The target is a Tudor domain-containing protein from Phytophthora.

Target sequence: MTTREEPLLKEERLHTGTRGPPFDFDGFANQVNVGDDIDALDCEHNWRRARAVEIAEDEVKVHYQGTQAKCDEWIPRSGRRLVPRGMNAPK

Starting antibody Fv, numbered sequentially along each chain: VH: QVQLVQSGAEVKKPGASVKVSCKASGYLSPEGETNWMRQAPGQGLEWMGWINLVDRYPTYADKFQGRVTFTLDTSISTAYMELSRLRSDDTAVYYCARTGYINKNWIIAYWGQGTLVTVSS VL: DVVMTQSPLSLPVTLGQPASISCRSSQSLLDSKGKNHLHWYLQKPGQSPQLLIYLASNRYSGVPDRFSGSGSGTDFTLKISRVEAEDVGVYYCMQDHVAPLTFGQGTKLEIK

Predicted structure:
Amino acid sequence: MTTREEPLLKEERLHTGTRGPPFDFDGFANQVNVGDDIDALDCEHNWRRARAVEIAEDEVKVHYQGTQAKCDEWIPRSGRRLVPRGMNAPK
Amino acid sequence: QVQLVQSGAEVKKPGASVKVSCKASGYLSPEGETNWMRQAPGQGLEWMGWINLVDRYPTYADKFQGRVTFTLDTSISTAYMELSRLRSDDTAVYYCARTGYINKNWIIAYWGQGTLVTVSS
Amino acid sequence: DVVMTQSPLSLPVTLGQPASISCRSSQSLLDSKGKNHLHWYLQKPGQSPQLLIYLASNRYSGVPDRFSGSGSGTDFTLKISRVEAEDVGVYYCMQDHVAPLTFGQGTKLEIK
């Protein structure tokens, strides 16, 4: 399950005078609760549709759509690996 | 004690559809997958796909994509498999099999008794 | 797809004697945490498959200790130290490391 590839995550910092501030990864990640549908970056650097299935202090356990429960992963809230559903994952 | 009880045997004509039910009883985690397999007479086991119990998202083996549908009715602890456009080579015993959480691992451990589907003209 | 190859396909054995079944996969079943996603099932005559060994070497609850599993990566073995009449049936290895899940062809164990 672990192959490193370039992340698809974009950083919006260079757009002076743009339509808004850069995405607040930490703000979003701190609001994730059990049952939320999200996009999550897996350990192979692929953005996938996912669902939060457990919550801990500084981590969220996610289930990646189309995978087995044994592939579920604890993701740090601070890792820039959690964004709203549809933001980064294909389709 | 976990039990999976499947619906009874069916006889179908080519071109018809069949829907097999798989009812769970006993303690089972609300997570994991229900898998569907089949076994043609005198043959080995063939995986058809799974449905994840949390997000209810099905994954189908390529061979069955477009002909099979997996669904869940959690209010009665039942999974369903529907296979359409049946042909004679779909004659088989169909099994549901569910993961258990065993020694902190998700393992396919619980099998239904099987449902014979016979497709003949 | 991961191809699972069992040998032998037919295994006549004398009561009380050992038996050994080989399973080989076309790809490694070992994950990054050191677990082999290979499982053994027994289908007794007229019954559903039942789990015997999970993750290559762990006996499932209620399985007699005469059954043991070993191997890693692509090469796996199921052993029965002393075959009993109740061991008759078809033995399957199965991998769930990657989809599609695939089974070996089965090994039919019979008492001769």

All structures and outcomes here are predicted rather than measured, and real binding may differ.

## Design 1: heavy E33Q

Heavy E33, in CDR-H1, rests against target Q68 and A69 and hydrogen bonds to the A69 backbone. With glutamine in its place, the design scores far below the start, which remains the working design.

No reliable binding pose emerges. Glutamine is about the size of glutamate but neutral, which suggests that the backbone hydrogen bond needs a charged acceptor.

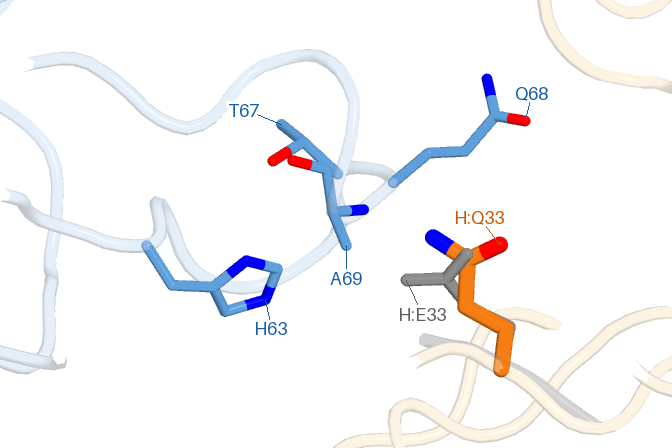
Heavy E33Q overlaid on the earlier pose, with the old side chain gray, the new one orange, and target H63, T67, Q68 and A69 blue. Throughout, dashed lines are the polar contacts of just the one model drawn; the text follows the consensus of the predictions, so the two can differ.

## Design 2: heavy E31R

Heavy E31, also in CDR-H1, holds its negative charge close to that of target E54. Changing it to arginine is predicted to strengthen binding, and this becomes the working design.

Heavy R31 lies against target V53 and E54 and forms salt bridges with E54 and D72, while heavy V54 gains contact with target H63. Turning repulsion into attraction probably explains the gain, and seems to outweigh the arginine's closeness to the positive target K61.

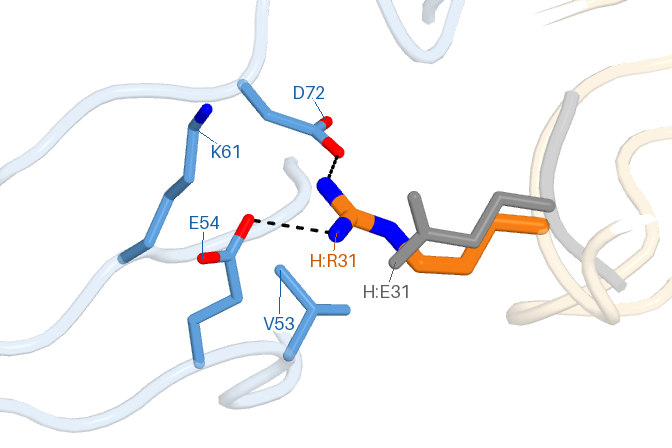
Heavy E31R beside target V53, E54, K61 and D72.

## Design 3: heavy W106I

Heavy W106, in CDR-H3, covers target A69 and K70. With isoleucine there, computed binding is essentially unchanged, and the working design keeps tryptophan.

Isoleucine reaches the same residues, so the large aromatic ring appears dispensable. Elsewhere, heavy V54 and D55 lose some packing, while heavy E33 gains packing with target A69 and light D96 a backbone hydrogen bond to target Q68.

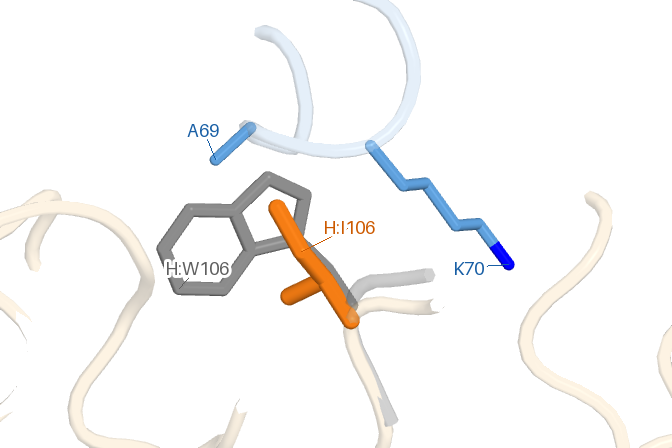
Heavy W106I beside target A69 and K70.

## Design 4: heavy E33K and W106M

Lysine replaces heavy E33, which touches target Q68 and bonds to the A69 backbone, and methionine replaces heavy W106 against target A69 and K70. Predicted affinity decreases sharply, and neither change is kept.

The antibody can no longer be placed with confidence. The effects cannot be separated, but the charge reversal is the stronger suspect, since heavy position 33 is sensitive even to glutamine and heavy position 106 accepts isoleucine.

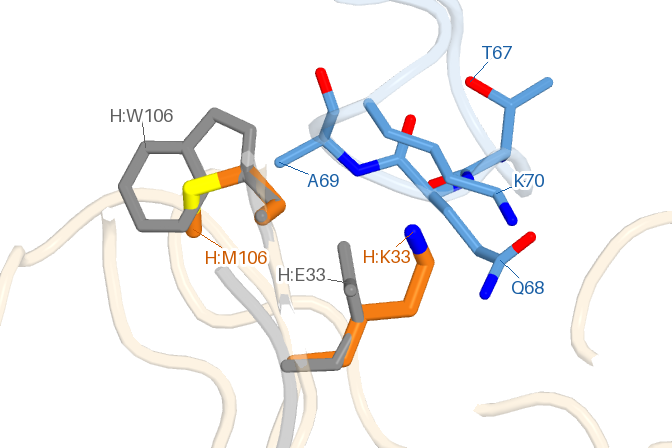
Heavy E33K and W106M overlaid on the earlier pose, near target T67, Q68, A69 and K70.

## Design 5: heavy D55S

In CDR-H2, heavy D55 hydrogen bonds to target H63 and the G66 backbone, and sits against H63 and Q65. The serine variant scores far below the working design and is dropped.

Its pose is too uncertain to read contacts from. A short, neutral hydroxyl probably cannot reproduce the hydrogen bonding of the carboxylate.

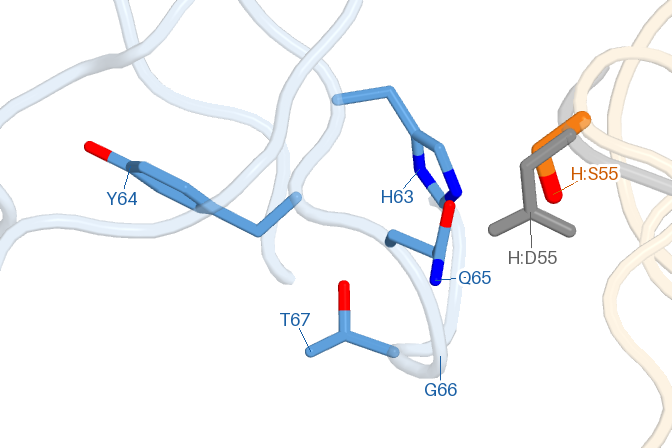
Heavy D55S overlaid on the earlier pose, near target H63 through T67.

## Design 6: heavy R31Y

Tyrosine replaces heavy R31, which touches target V53 and pairs with E54 and D72. Computed binding goes down, so arginine stays.

Tyrosine only grazes target V53, and the salt bridges disappear. Contacts elsewhere shift just as they do in the neutral design 3, pointing to the lost arginine contacts as the likely cause.

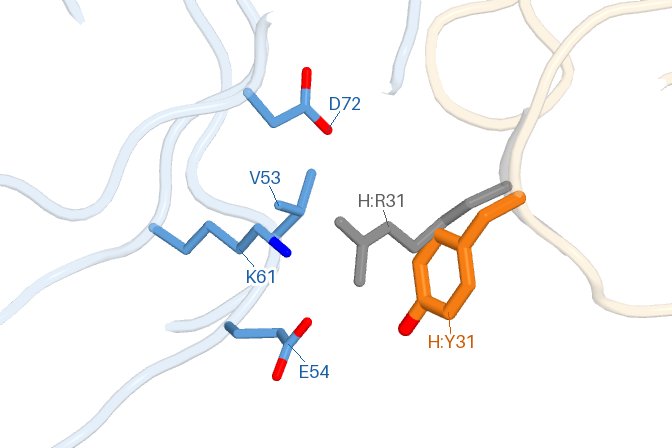
Heavy R31Y beside target V53, E54, K61 and D72.

## Design 7: heavy E33W and light H37Y

This design puts tryptophan at heavy E33, the partner of target Q68 and A69, and tyrosine at light H37, a CDR-L1 residue that leans on and hydrogen bonds to target K70. The pair is predicted to weaken binding greatly and is not carried forward.

No dependable complex is predicted. Both new side chains are larger and may crowd the target loop, and tryptophan also removes the carboxylate. The effect of light H37Y alone is unknown.

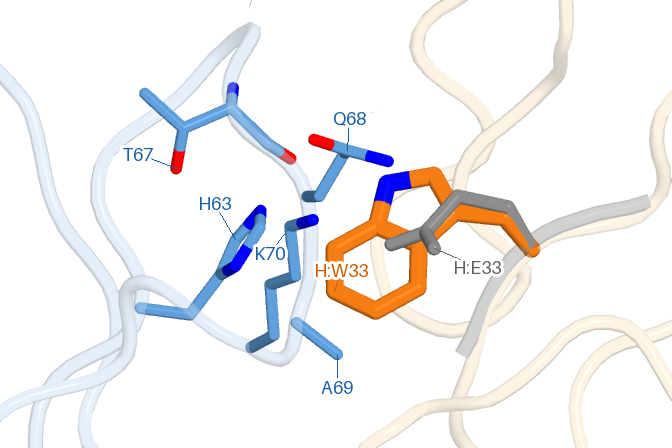
Heavy E33W overlaid on the earlier pose, near target H63 and T67 through K70.

## Design 8: heavy R56E and Y57F

Both changes lie in CDR-H2, where heavy R56 has no consistent contact with the target and heavy Y57 rests on target Q65. Predicted affinity increases, and both join heavy E31R in the working design.

Heavy F57 lies across target Q65 and G66, while heavy E56 also lacks a stable partner. Heavy E33 gains packing with target A69, although heavy V54 and D55 lose some around target H63. A ring without the hydroxyl may sit better on the loop, or the charge reversal may act indirectly; neither change can be credited alone.

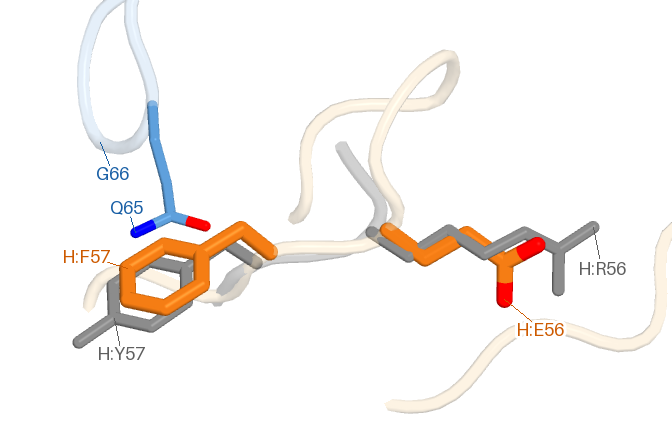
Heavy R56E and Y57F, shown with target Q65 and G66.

## Design 9: heavy E33T

Heavy E33 now touches both target Q68 and A69 and retains its bond to the A69 backbone. With threonine, computed binding goes down steeply, and glutamate stays.

The prediction settles on no trustworthy pose. Threonine can hydrogen bond, but probably lacks both the reach and the charge needed here.

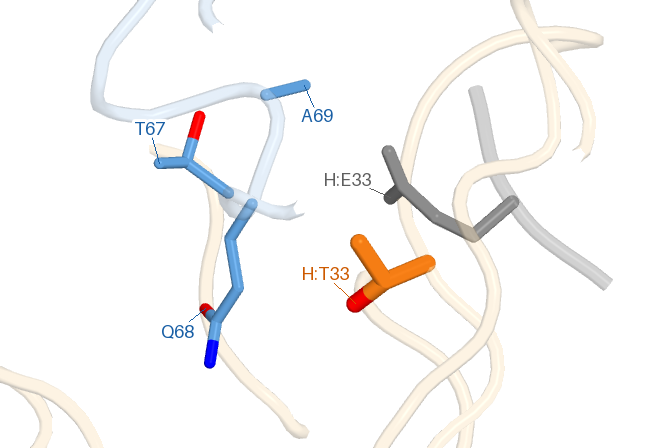
Heavy E33T with target T67, Q68 and A69.

## Design 10: heavy R31Y

Tyrosine again replaces heavy R31 at target V53, E54 and D72, this time alongside the altered CDR-H2. The design scores below the working design and is set aside.

Here tyrosine hydrogen bonds to the backbone of target V53, and heavy V54 loses its packing against target R51. The new neutral bond apparently does not repay the lost salt bridges.

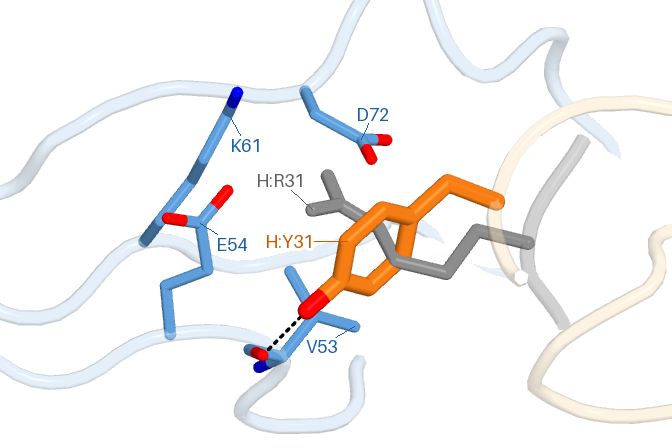
Heavy R31Y with target V53, E54, K61 and D72.

## Design 11: heavy E33Q

Glutamine replaces heavy E33 at target Q68 and A69, now with heavy R31, E56 and F57 present. Predicted affinity decreases greatly, and the working design stands.

As in design 1, no convincing pose is found. Gains elsewhere do not seem to relieve the dependence on this carboxylate.

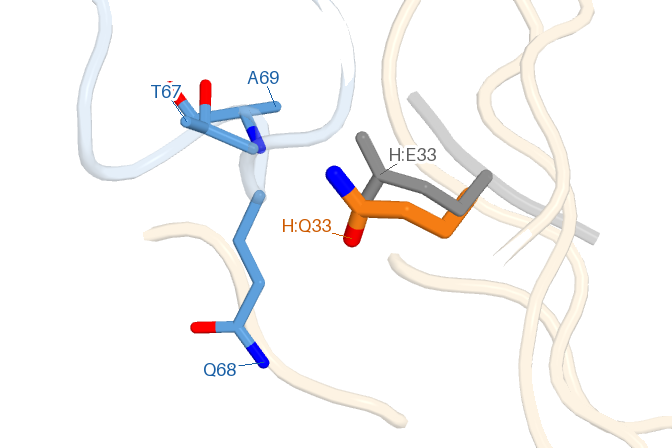
Heavy E33Q with target T67, Q68 and A69.

## Design 12: light D96L

Light D96, in CDR-L3, holds target K70 through a salt bridge and a hydrogen bond from its own backbone. Leucine here is predicted to weaken binding severely and is not adopted.

The backbone bond survives and leucine meets target Q68, but the salt bridge is gone. Heavy V54 and D55 gain packing, while heavy E33 loses its packing with target A69, as does heavy W50 with target T67. The likeliest cost is leaving the lysine without its countercharge, which nonpolar contact cannot replace.

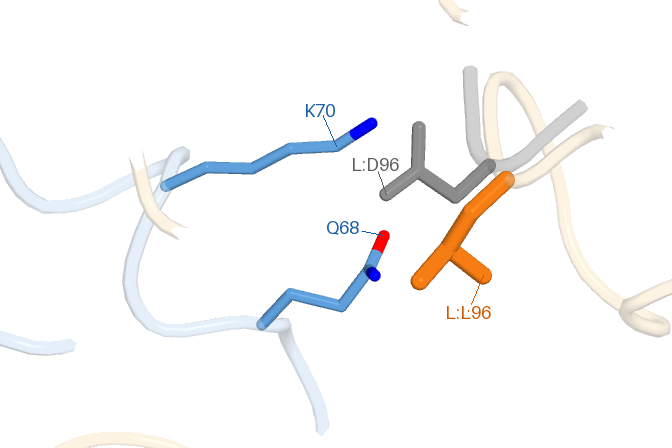
Light D96L beside target Q68 and K70.

## Design 13: heavy R31Y and light H97Y

Tyrosines replace heavy R31, the partner of target E54 and D72, and light H97, a CDR-L3 residue that only brushes target K70. Computed binding goes down, and both changes are discarded.

Heavy Y31 bonds to the target V53 backbone, and light Y97 makes only glancing contact with target Q68 and K70. The resemblance to design 10 suggests that the missing salt bridges dominate, with no evident rescue from the light chain.

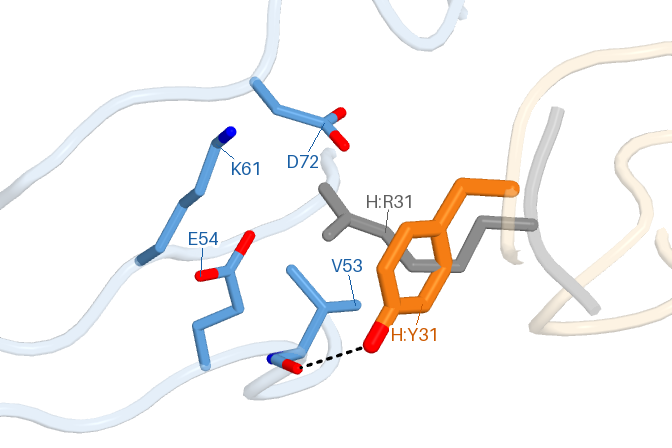
Heavy R31Y near target V53, E54, K61 and D72.

## Design 14: heavy F57E and light H97F

Heavy F57, lying over target Q65 and G66, becomes glutamate, and light H97, at the edge of target K70, becomes phenylalanine. The result scores below the working design, which is retained.

Heavy E57 scarcely reaches target Q65, and light F97 remains marginal at target K70. Neighboring contacts rearrange, with packing against target H63 passing from heavy N52 to heavy V54 and D55. Losing the ring at heavy position 57 is a plausible cause, though that change is not isolated.

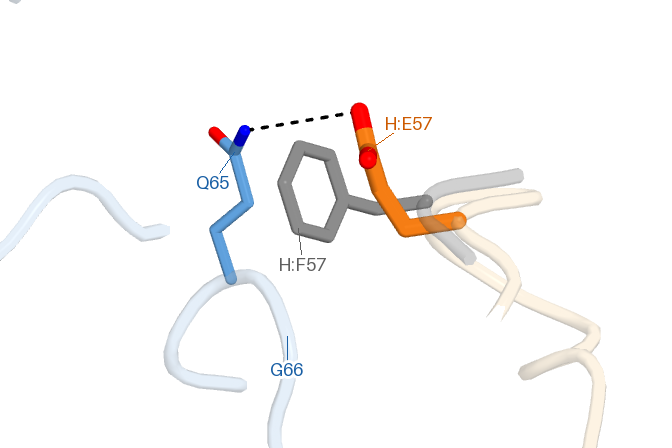
Heavy F57E beside target Q65 and G66.

## Design 15: heavy R31T

Threonine replaces heavy R31, whose long side chain runs along target V53 and E54 and reaches D72. Predicted affinity decreases by a wide margin, so arginine is kept.

Threonine makes no lasting target contact, and heavy V54 loses its packing against target R51. The penalty may exceed that of tyrosine because threonine gives up the contact with target V53 as well as the salt bridges.

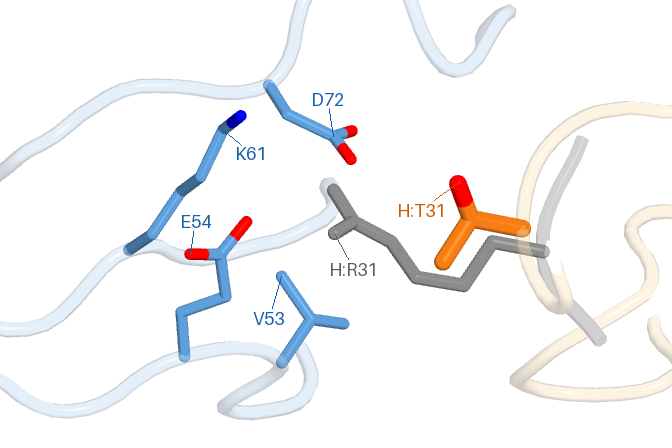
Heavy R31T with target V53, E54, K61 and D72.

## The final design and what the predictions favor

The best overall is design 8, carrying heavy E31R, R56E and Y57F. It scores far above the start, and its interface is predicted with moderate confidence.

Final sequence: VH: QVQLVQSGAEVKKPGASVKVSCKASGYLSPRGETNWMRQAPGQGLEWMGWINLVDEFPTYADKFQGRVTFTLDTSISTAYMELSRLRSDDTAVYYCARTGYINKNWIIAYWGQGTLVTVSS VL: DVVMTQSPLSLPVTLGQPASISCRSSQSLLDSKGKNHLHWYLQKPGQSPQLLIYLASNRYSGVPDRFSGSGSGTDFTLKISRVEAEDVGVYYCMQDHVAPLTFGQGTKLEIK

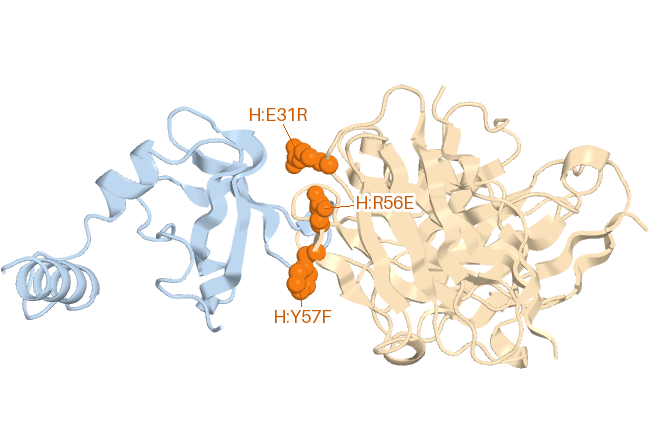
The final complex, with the target pale blue, the binder pale orange, and the side chains changed by heavy E31R, R56E and Y57F as orange spheres.

The predictions favor well-placed charged side chains. Heavy position 31 does best with a long, positive arginine reaching target E54 and D72. Carboxylates are favored at heavy E33 for the target A69 backbone, at heavy D55 for target H63, and at light D96 for target K70. The evidence is broadest for heavy E33, as the other two rest on one replacement each.

Around these, the modelled interface appears to favor an aromatic ring at heavy position 57 over target Q65 and G66, although phenylalanine's advantage is seen only together with heavy E56. Heavy position 106 accepts either hydrophobic residue, tryptophan or isoleucine, against target A69 and K70. Heavy W50, N52 and V54 and light H37 also contact the target, but none is changed alone, so their preferences remain open.

The predictions argue against an acidic or neutral residue at heavy position 31 and against removing the carboxylate at heavy E33, heavy D55 or light D96. At heavy E33, even a change as conservative as glutamine is predicted to weaken binding greatly.